Side-chain swaps in a minibinder against a phosphotransferase

An arginine on one of the target's strands is the landmark of this site, a positive charge right beside a greasy leucine and valine. The target is a phosphotransferase, possibly just one domain of it, and the 93-residue minibinder meets it mainly through helices 1 and 4. Every structure here, and every gain, loss or tie, is a computational estimate rather than a measurement.

Target sequence: MSIETDLASLIPHAGRMCLLDAVLAWDATTLHARSSSHALPDHPLRTAAGLHAVHLAEYGAQAMAVHGALRDRAQGITGVKPGRLVSLRDVLLAVEFVDPLAGSVDVHAECLYADDVGAQYAFRVEQGGRLLASGRAAVIHPSQPTAG

Starting binder: SEEELLRRFFERYGEDGDSVYSEELRRRIRALLEEAIDLPDEEVERLENRLSREIARENRGNPRLARSQILFAFLMFYAQLQYMREERRRRRQ

Backbone model:
Amino acid sequence: MSIETDLASLIPHAGRMCLLDAVLAWDATTLHARSSSHALPDHPLRTAAGLHAVHLAEYGAQAMAVHGALRDRAQGITGVKPGRLVSLRDVLLAVEFVDPLAGSVDVHAECLYADDVGAQYAFRVEQGGRLLASGRAAVIHPSQPTAG
Amino acid sequence: SEEELLRRFFERYGEDGDSVYSEELRRRIRALLEEAIDLPDEEVERLENRLSREIARENRGNPRLARSQILFAFLMFYAQLQYMREERRRRRQ
């Protein structure tokens, strides 16, 4: 599996809000991404107190979007399909703030159900093998993907 | 419709008492985003804190739902606000 590093071409997030660095592995139902953006002093979600761990759910949401885009590209579907997060549940935050000095974060997404309407995923975010956050999320796609 | 498609997904997987889906909560977040887009950060923080306290008060009988809704509101509000600010900054340059 090739490492994918041009994530801005796969999702609508841009600039500082593109939080993931690379996809290390993926298949039809799973994605493993990695990021060091949590250590950036100009991270858009950082406050004076640090980067609150709840924002790791946004890392999860972006991993879900990337997984959907990679799956679509493998099926010949082009373009960025819009997605809308409509449910976030079973959220566990094992830390309050992300440690910027403990290395990269690893973001895992597992697609539990998907069709032409949307998808449901489980996500987890780890750092150095330690779980930082996990949860379940659902996204819908208000418009149909196109094969272009 | 979008609401019908959401209903179909949640019928398949179920929602327990920790579900955060709420059209009303999403409308409240949108209204706060429209108010907040041109405000300084300290005013934005006051708006978000007010919403979180309202959710906690409204859901005293179900603290797991309250926690889930507060986390959802916090995530959606700040992530979307920063996305909107980034988009406006890019368009000006």
């Amino acid at each position: 599996m090739s490492i994918e590093t041009d994530l801005a071409s796969l999702i609508p997030h841009a600039g500082r809000m593109c939080l993931l660095d690379a996809v290390l592995a993926w298949d039809a139902t799973t994605l493993h991404a990695r990021s060091s953006s949590h250590a950036l002093p100009d991270h858009p979600l950082r406050t004076a107190a640090g980067l609150h761990a709840v924002h790791l759910a946004e890392y999860g949401a972006q991993a879900m979007a990337v997984h959907g885009a990679l799956r679509d590209r493998a099926q010949g579907i082009t373009g960025v399909k819009p997605g809308r997060l409509v449910s976030l549940r079973d959220v566990l935050l094992a830390v309050e703030f992300v440690d910027p000095l403990a290395g990269s974060v690893d973001v895992h997404a597992e697609c539990l159900y998907a069709d032409d309407v949307g998808a449901q995923y489980a996500f987890r975010v780890e750092q150095g093998g330690r779980l930082l956050a996990s949860g379940r999320a659902a996204v819908i796609h208000p418009s149909q993907p196109t094969a272009g | 419709s979008e609401e019908e498609l959401l209903r179909r997904f949640f019928e398949r997987y179920g929602e327990d008492g920790d579900s955060v889906y709420s059209e009303e909560l999403r409308r409240r977040i949108r209204a706060l985003l429209e108010e907040a887009i041109d405000l300084p950060d300290e005013e934005v923080e006051r708006l978000e804190n007010r919403l979180s306290r309202e959710i906690a008060r409204e859901n005293r009988g179900n603290p797991r739902l309250a926690r889930s809704q507060i986390l959802f509101a916090f995530l959606m509000f700040y992530a979307q606000l920063q996305y909107m600010r980034e988009e406006r900054r890019r368009r000006r340059q």

Swaps are always in the binder. Each mutant is built from and compared with the best design so far, which I call the reference.

The first mutant is R26→F in helix 2, where the arginine sits near target R84. The predicted effect on binding is an improvement. F26 lies against target R84 and V86, so the gain plausibly comes from trading charge repulsion for packing, even though binder R30 now approaches the same target arginine. This becomes the reference.

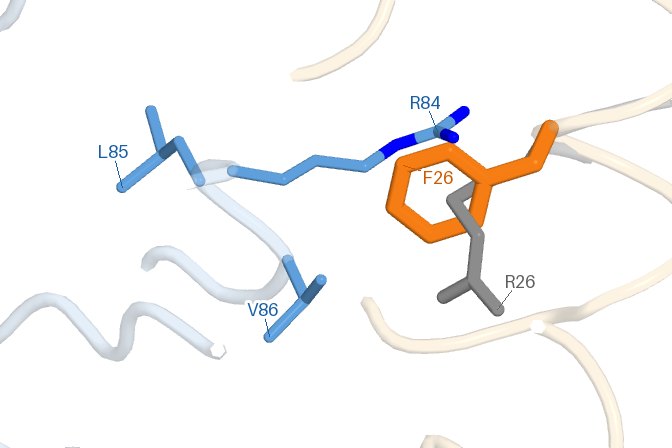
R26→F, with the old side chain in gray, the new one in orange and target R84, L85 and V86 in blue. Only one of the repeated predictions is pictured each time, with dashes for its possible hydrogen bonds; the text follows the consensus of the predictions, so the two can differ.

Next come E2→Y, Y13→N and Y78→V together. E2 forms a salt bridge with target R84, Y13 touches target Y113 and hydrogen-bonds to target D115, and Y78 rests on target H55. Once these swaps are introduced, the modelled interaction weakens sharply. No reliable pose emerges, and the blame can't be divided among the three.

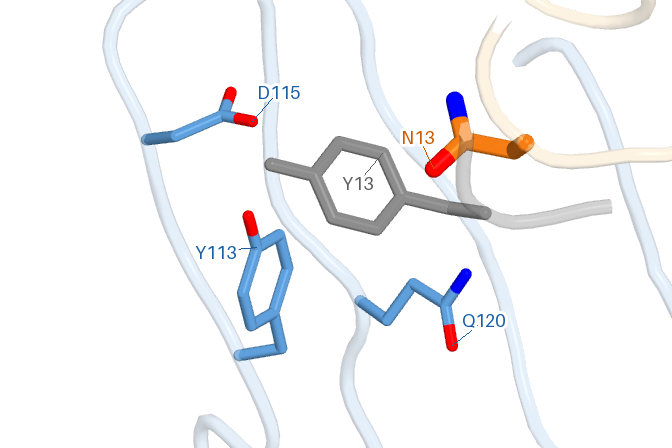
Y13→N beside target Y113, D115 and Q120.

L75→N changes a helix 4 leucine that sits against target A57 and E58. It goes down as a large predicted regression from the reference. The binder can't be placed with confidence, so I can only infer that, in this background, asparagine fails to make up for the leucine's packing.

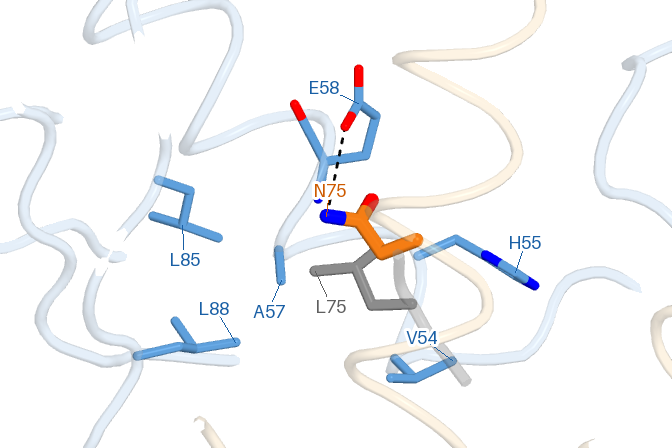
L75→N among target V54, H55, A57 and E58.

Another mutant combines Y13→P, L71→V and F72→Y. Y13 contacts target Y113 and D115, L71 touches target V91, and F72 covers target L85, V86 and S87. If these swaps were made, binding would be expected to suffer badly. There is no trustworthy pose to inspect. Proline in helix 1 is a natural suspect, but no swap is isolated here.

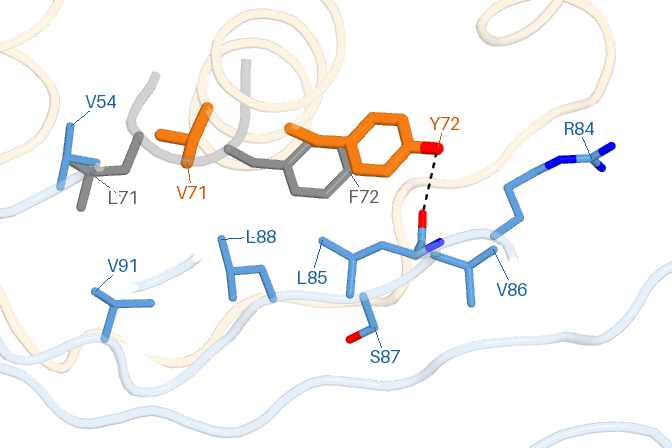
F72→Y and L71→V with target V54, L85, V86, S87 and V91.

L71→F alone enlarges the side chain resting on target V91. This mutant is computed to be a much weaker binder than the reference. Its placement is uncertain, but a rigid ring may simply not fit where leucine does.

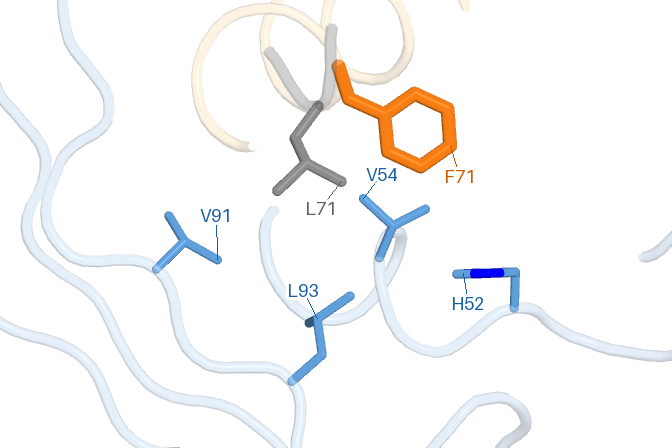
L71→F near target H52, V54, V91 and L93.

Y13→F removes the hydroxyl from the tyrosine bonded to target D115, while L71→P replaces the leucine on target V91. After both, the binder is predicted to hold on far more loosely than the reference. No convincing complex results. Proline probably disturbs helix 4, although the missing hydroxyl could also matter.

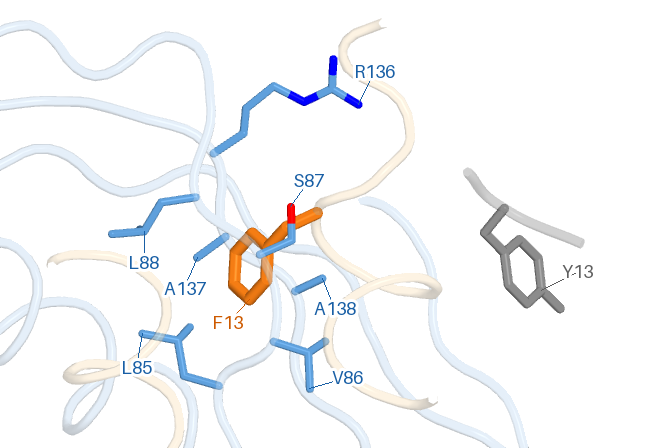
Y13→F laid onto the reference pose, with target L85 to L88 and R136 to A138.

F9→H alters a helix 1 ring that touches target V117, G118, A138 and I140. The prediction is a wash, so F9 stays. Histidine contacts target V86, A138 and I140, while binder E86 loses its packing against target R16. A more polar ring can apparently do much the same job.

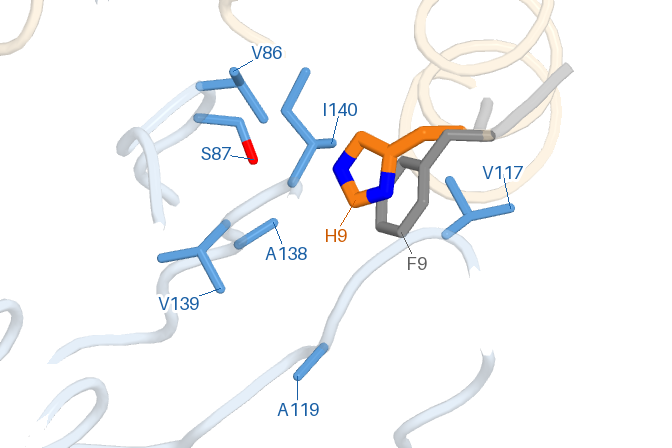
F9→H with target V86, V117, A138 and I140.

F9→Y changes that same ring, this time alongside R12→I, which removes salt bridges to target D115 and D116. With the pair in place, the computed interaction becomes far weaker. The pose is unresolved. Losing a positive charge beside two aspartates is a plausible cause, though tyrosine's extra bulk may contribute.

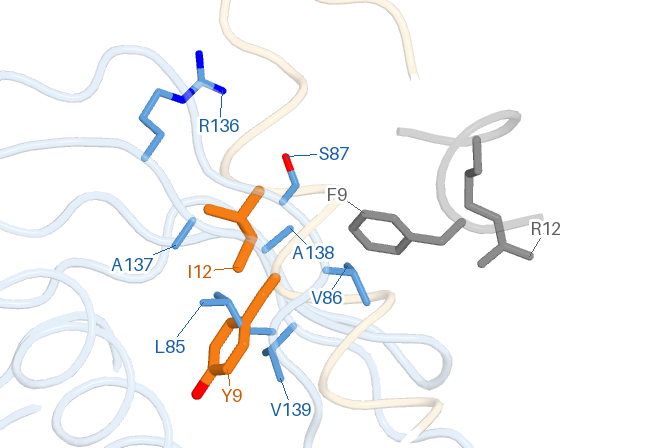
F9→Y and R12→I laid onto the reference pose, with target L85 to S87 and R136 to V139.

Now take L6→E, L71→N and E86→I. L6 lies on target V86 and I140, L71 on target V91, and E86 touches target M17 and pairs with target R16. The result is a steep predicted step down from the reference. No dependable pose is found. Two greasy contacts turn polar and a salt bridge loses its acid, and any of these could be responsible.

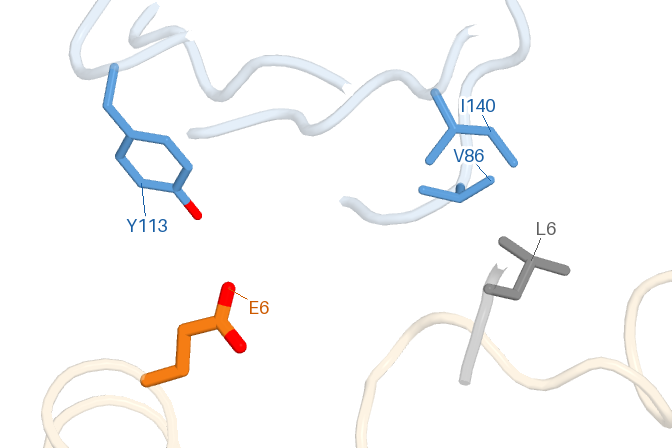
L6→E laid onto the reference pose, with target V86, Y113 and I140.

F10→M replaces a helix 1 ring lying against target V86 and S87. If it were made, binding would be expected to stay about the same, and it is not kept. M10 finds no lasting contact, while binder R12 picks up target Y113. Either the ring adds little or the new contact compensates.

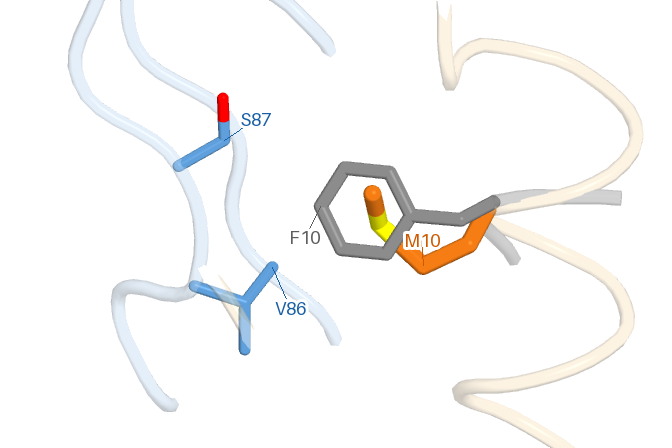
F10→M beside target V86 and S87.

F72→Q puts an amide in place of the helix 4 ring covering target L85, V86 and S87. Set against the reference, this is the weaker binder in the prediction. Q72 touches target L88 instead, and packing is lost between binder M76 and target L85 and between binder E86 and target R16. This strand seems to prefer a broad aromatic face.

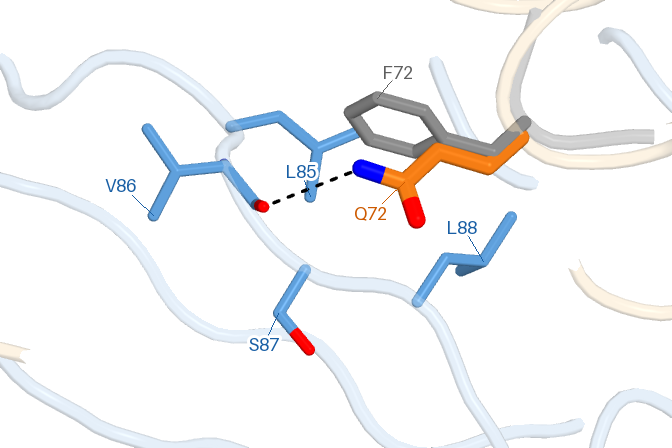
F72→Q with target L85, V86, S87 and L88.

R90→W sits near the end of helix 4, where the arginine touches target A14. After the swap, the modelled grip is about as tight as the reference's, and R90 stays. The tryptophan makes no consistent contact, which suggests a peripheral position.

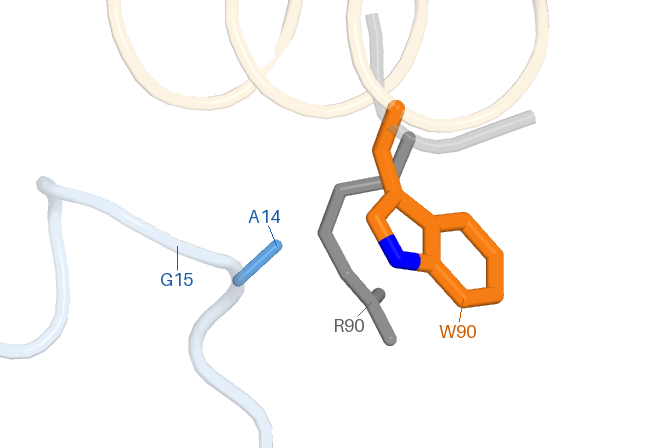
R90→W near target A14 and G15.

Y21→N changes a loop tyrosine that only grazes target V86. The predicted effect is a severe impairment. The mutant has no well-defined pose, and so slight a contact doesn't explain the loss. Perhaps the tyrosine supports the binder's own loop.

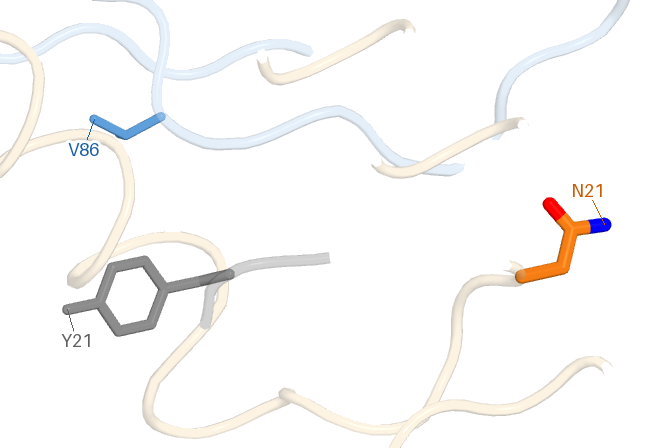
Y21→N laid onto the reference pose, with target V86.

Y21→F keeps a ring at that glancing contact with target V86, and comes with Y78→I at the tyrosine on target H55. Once both are introduced, the modelled interaction weakens. Again the placement is unsure. The loss is smaller than with Y21→N, which would fit a useful ring at 21, but either swap could account for it.

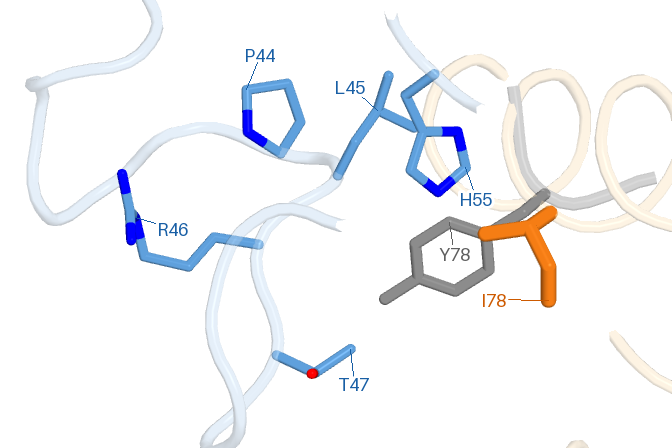
Y78→I with target P44, L45 and H55.

E15→D shortens a loop residue with no stable target contact, and F72→Y adds a hydroxyl to the ring over target L85, V86 and S87. This one goes down as a predicted improvement, and both swaps join the reference. Y72 still packs against target L85 and V86 and adds a hydrogen bond to the backbone of that leucine, while D15 just brushes target R89. The hydrogen bond is an attractive explanation, but neither swap is tested alone. The earlier loss involving F72→Y may well have come from its companions.

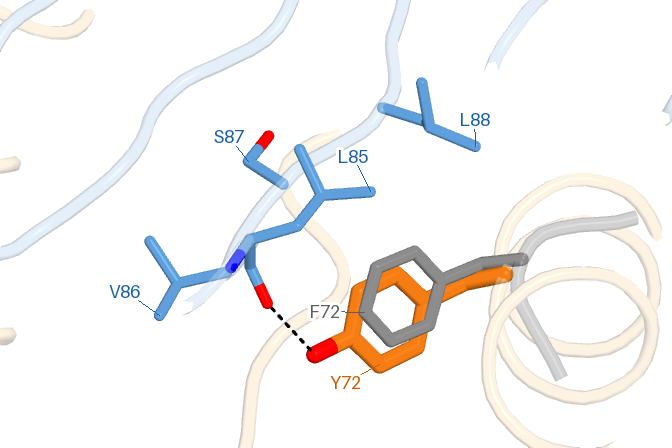
F72→Y against target L85, V86, S87 and L88.

L6→M changes the helix 1 leucine on target V86 and I140. Were it made, predicted binding would be essentially untouched, so it is not carried forward. Methionine keeps only the contact with target V86, suggesting that leucine's exact shape isn't needed.

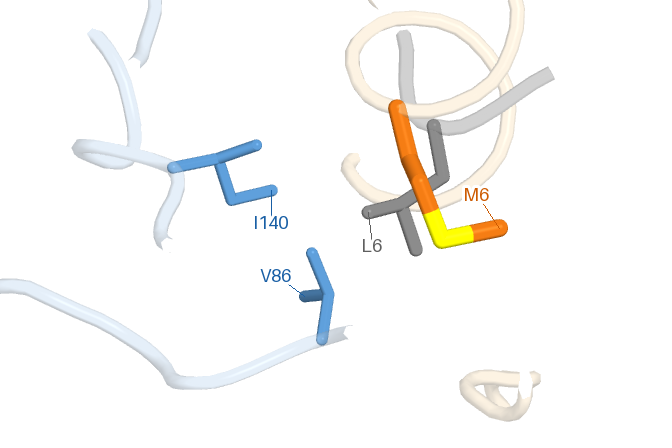
L6→M beside target V86 and I140.

L6→A, V20→E and L75→N arrive together. L6 touches target V86 and I140, the loop residue V20 touches target S87, and L75 lies against target A57 and E58. This mutant is computed to be much the stronger binder, and it becomes the reference. N75 hydrogen-bonds to target H55 and E58, A6 still reaches target I140, and E20 has no regular partner. Binder D15 gains a salt bridge to target R136, binder F9 trades target A138 for D115, and binder F74 loses target H55.

An amide suits a histidine and a glutamate, yet L75→N alone was a large predicted loss. Its effect presumably depends on the accompanying swaps, or on the D15 and Y72 adopted in between, so no single swap gets the credit.

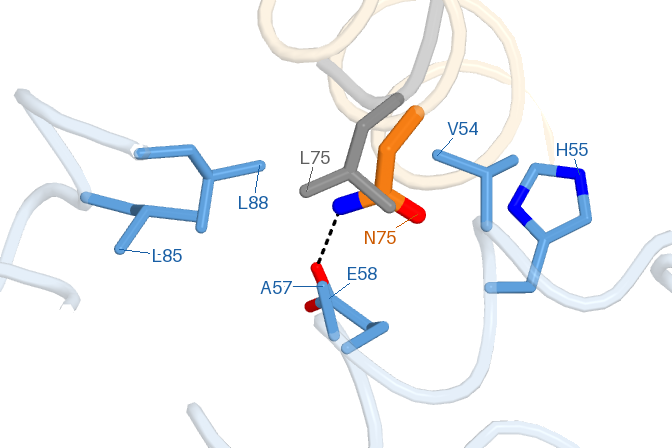
L75→N with target H55, A57, E58, L85 and L88.

R12→N removes the helix 1 charge that now pairs with target D115. Afterward, the binder is expected to hold on far more loosely than the reference, so R12 stays. No credible pose remains. The lost salt bridge is the likely reason, which also fits the mutant containing R12→I.

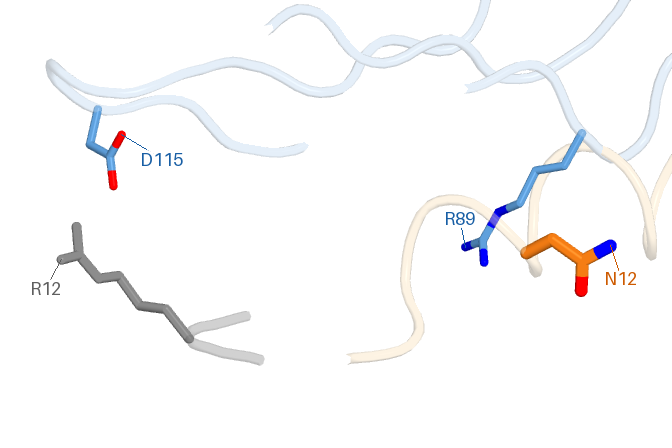
R12→N laid onto the reference pose, with target R89 and D115.

The best design overall carries L6→A, E15→D, V20→E, R26→F, F72→Y and L75→N. It is predicted to bind far better than the starting design, with a confidently modelled interface.

Final binder: SEEELARRFFERYGDDGDSEYSEELFRRIRALLEEAIDLPDEEVERLENRLSREIARENRGNPRLARSQILYAFNMFYAQLQYMREERRRRRQ

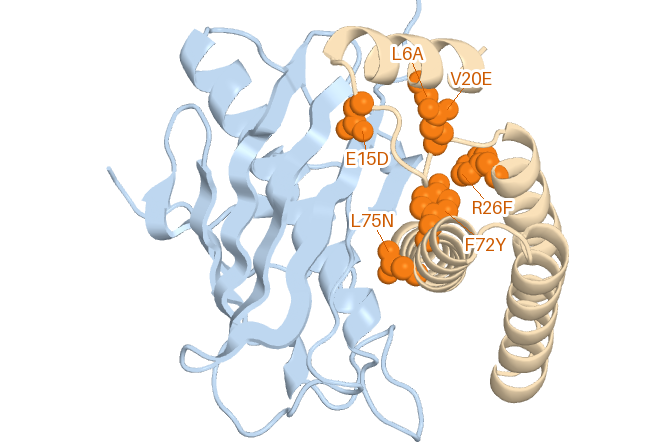
The whole final complex, with the target in pale blue, the binder in pale orange and the side chains that differ from the start as orange spheres.

So what does this target want? Along its strands, the predictions favor aromatic side chains: phenylalanine at binder 26 against target R84, and a ring at binder 72 over target L85 and V86, where tyrosine can also bond to the backbone. They favor keeping binder L71 on target V91, binder R12 opposite target D115, and binder Y21, which in the final model hydrogen-bonds to target R84. Binder D15 between target R89 and R136, and binder N75 against target H55 and E58, supply polar contacts that are supported only in combination with other swaps. Binder Y13 and Y78 look worth keeping, although neither is changed alone.

Binder positions 6, 9, 10 and 90 each tolerate the one single swap tried there. The predictions argue against a positive charge at 26, a bulkier residue at 71, a neutral one at 12, an amide in place of the ring at 21 or 72, and probably proline within the contact helices. They also warn against copying N75 without the design around it.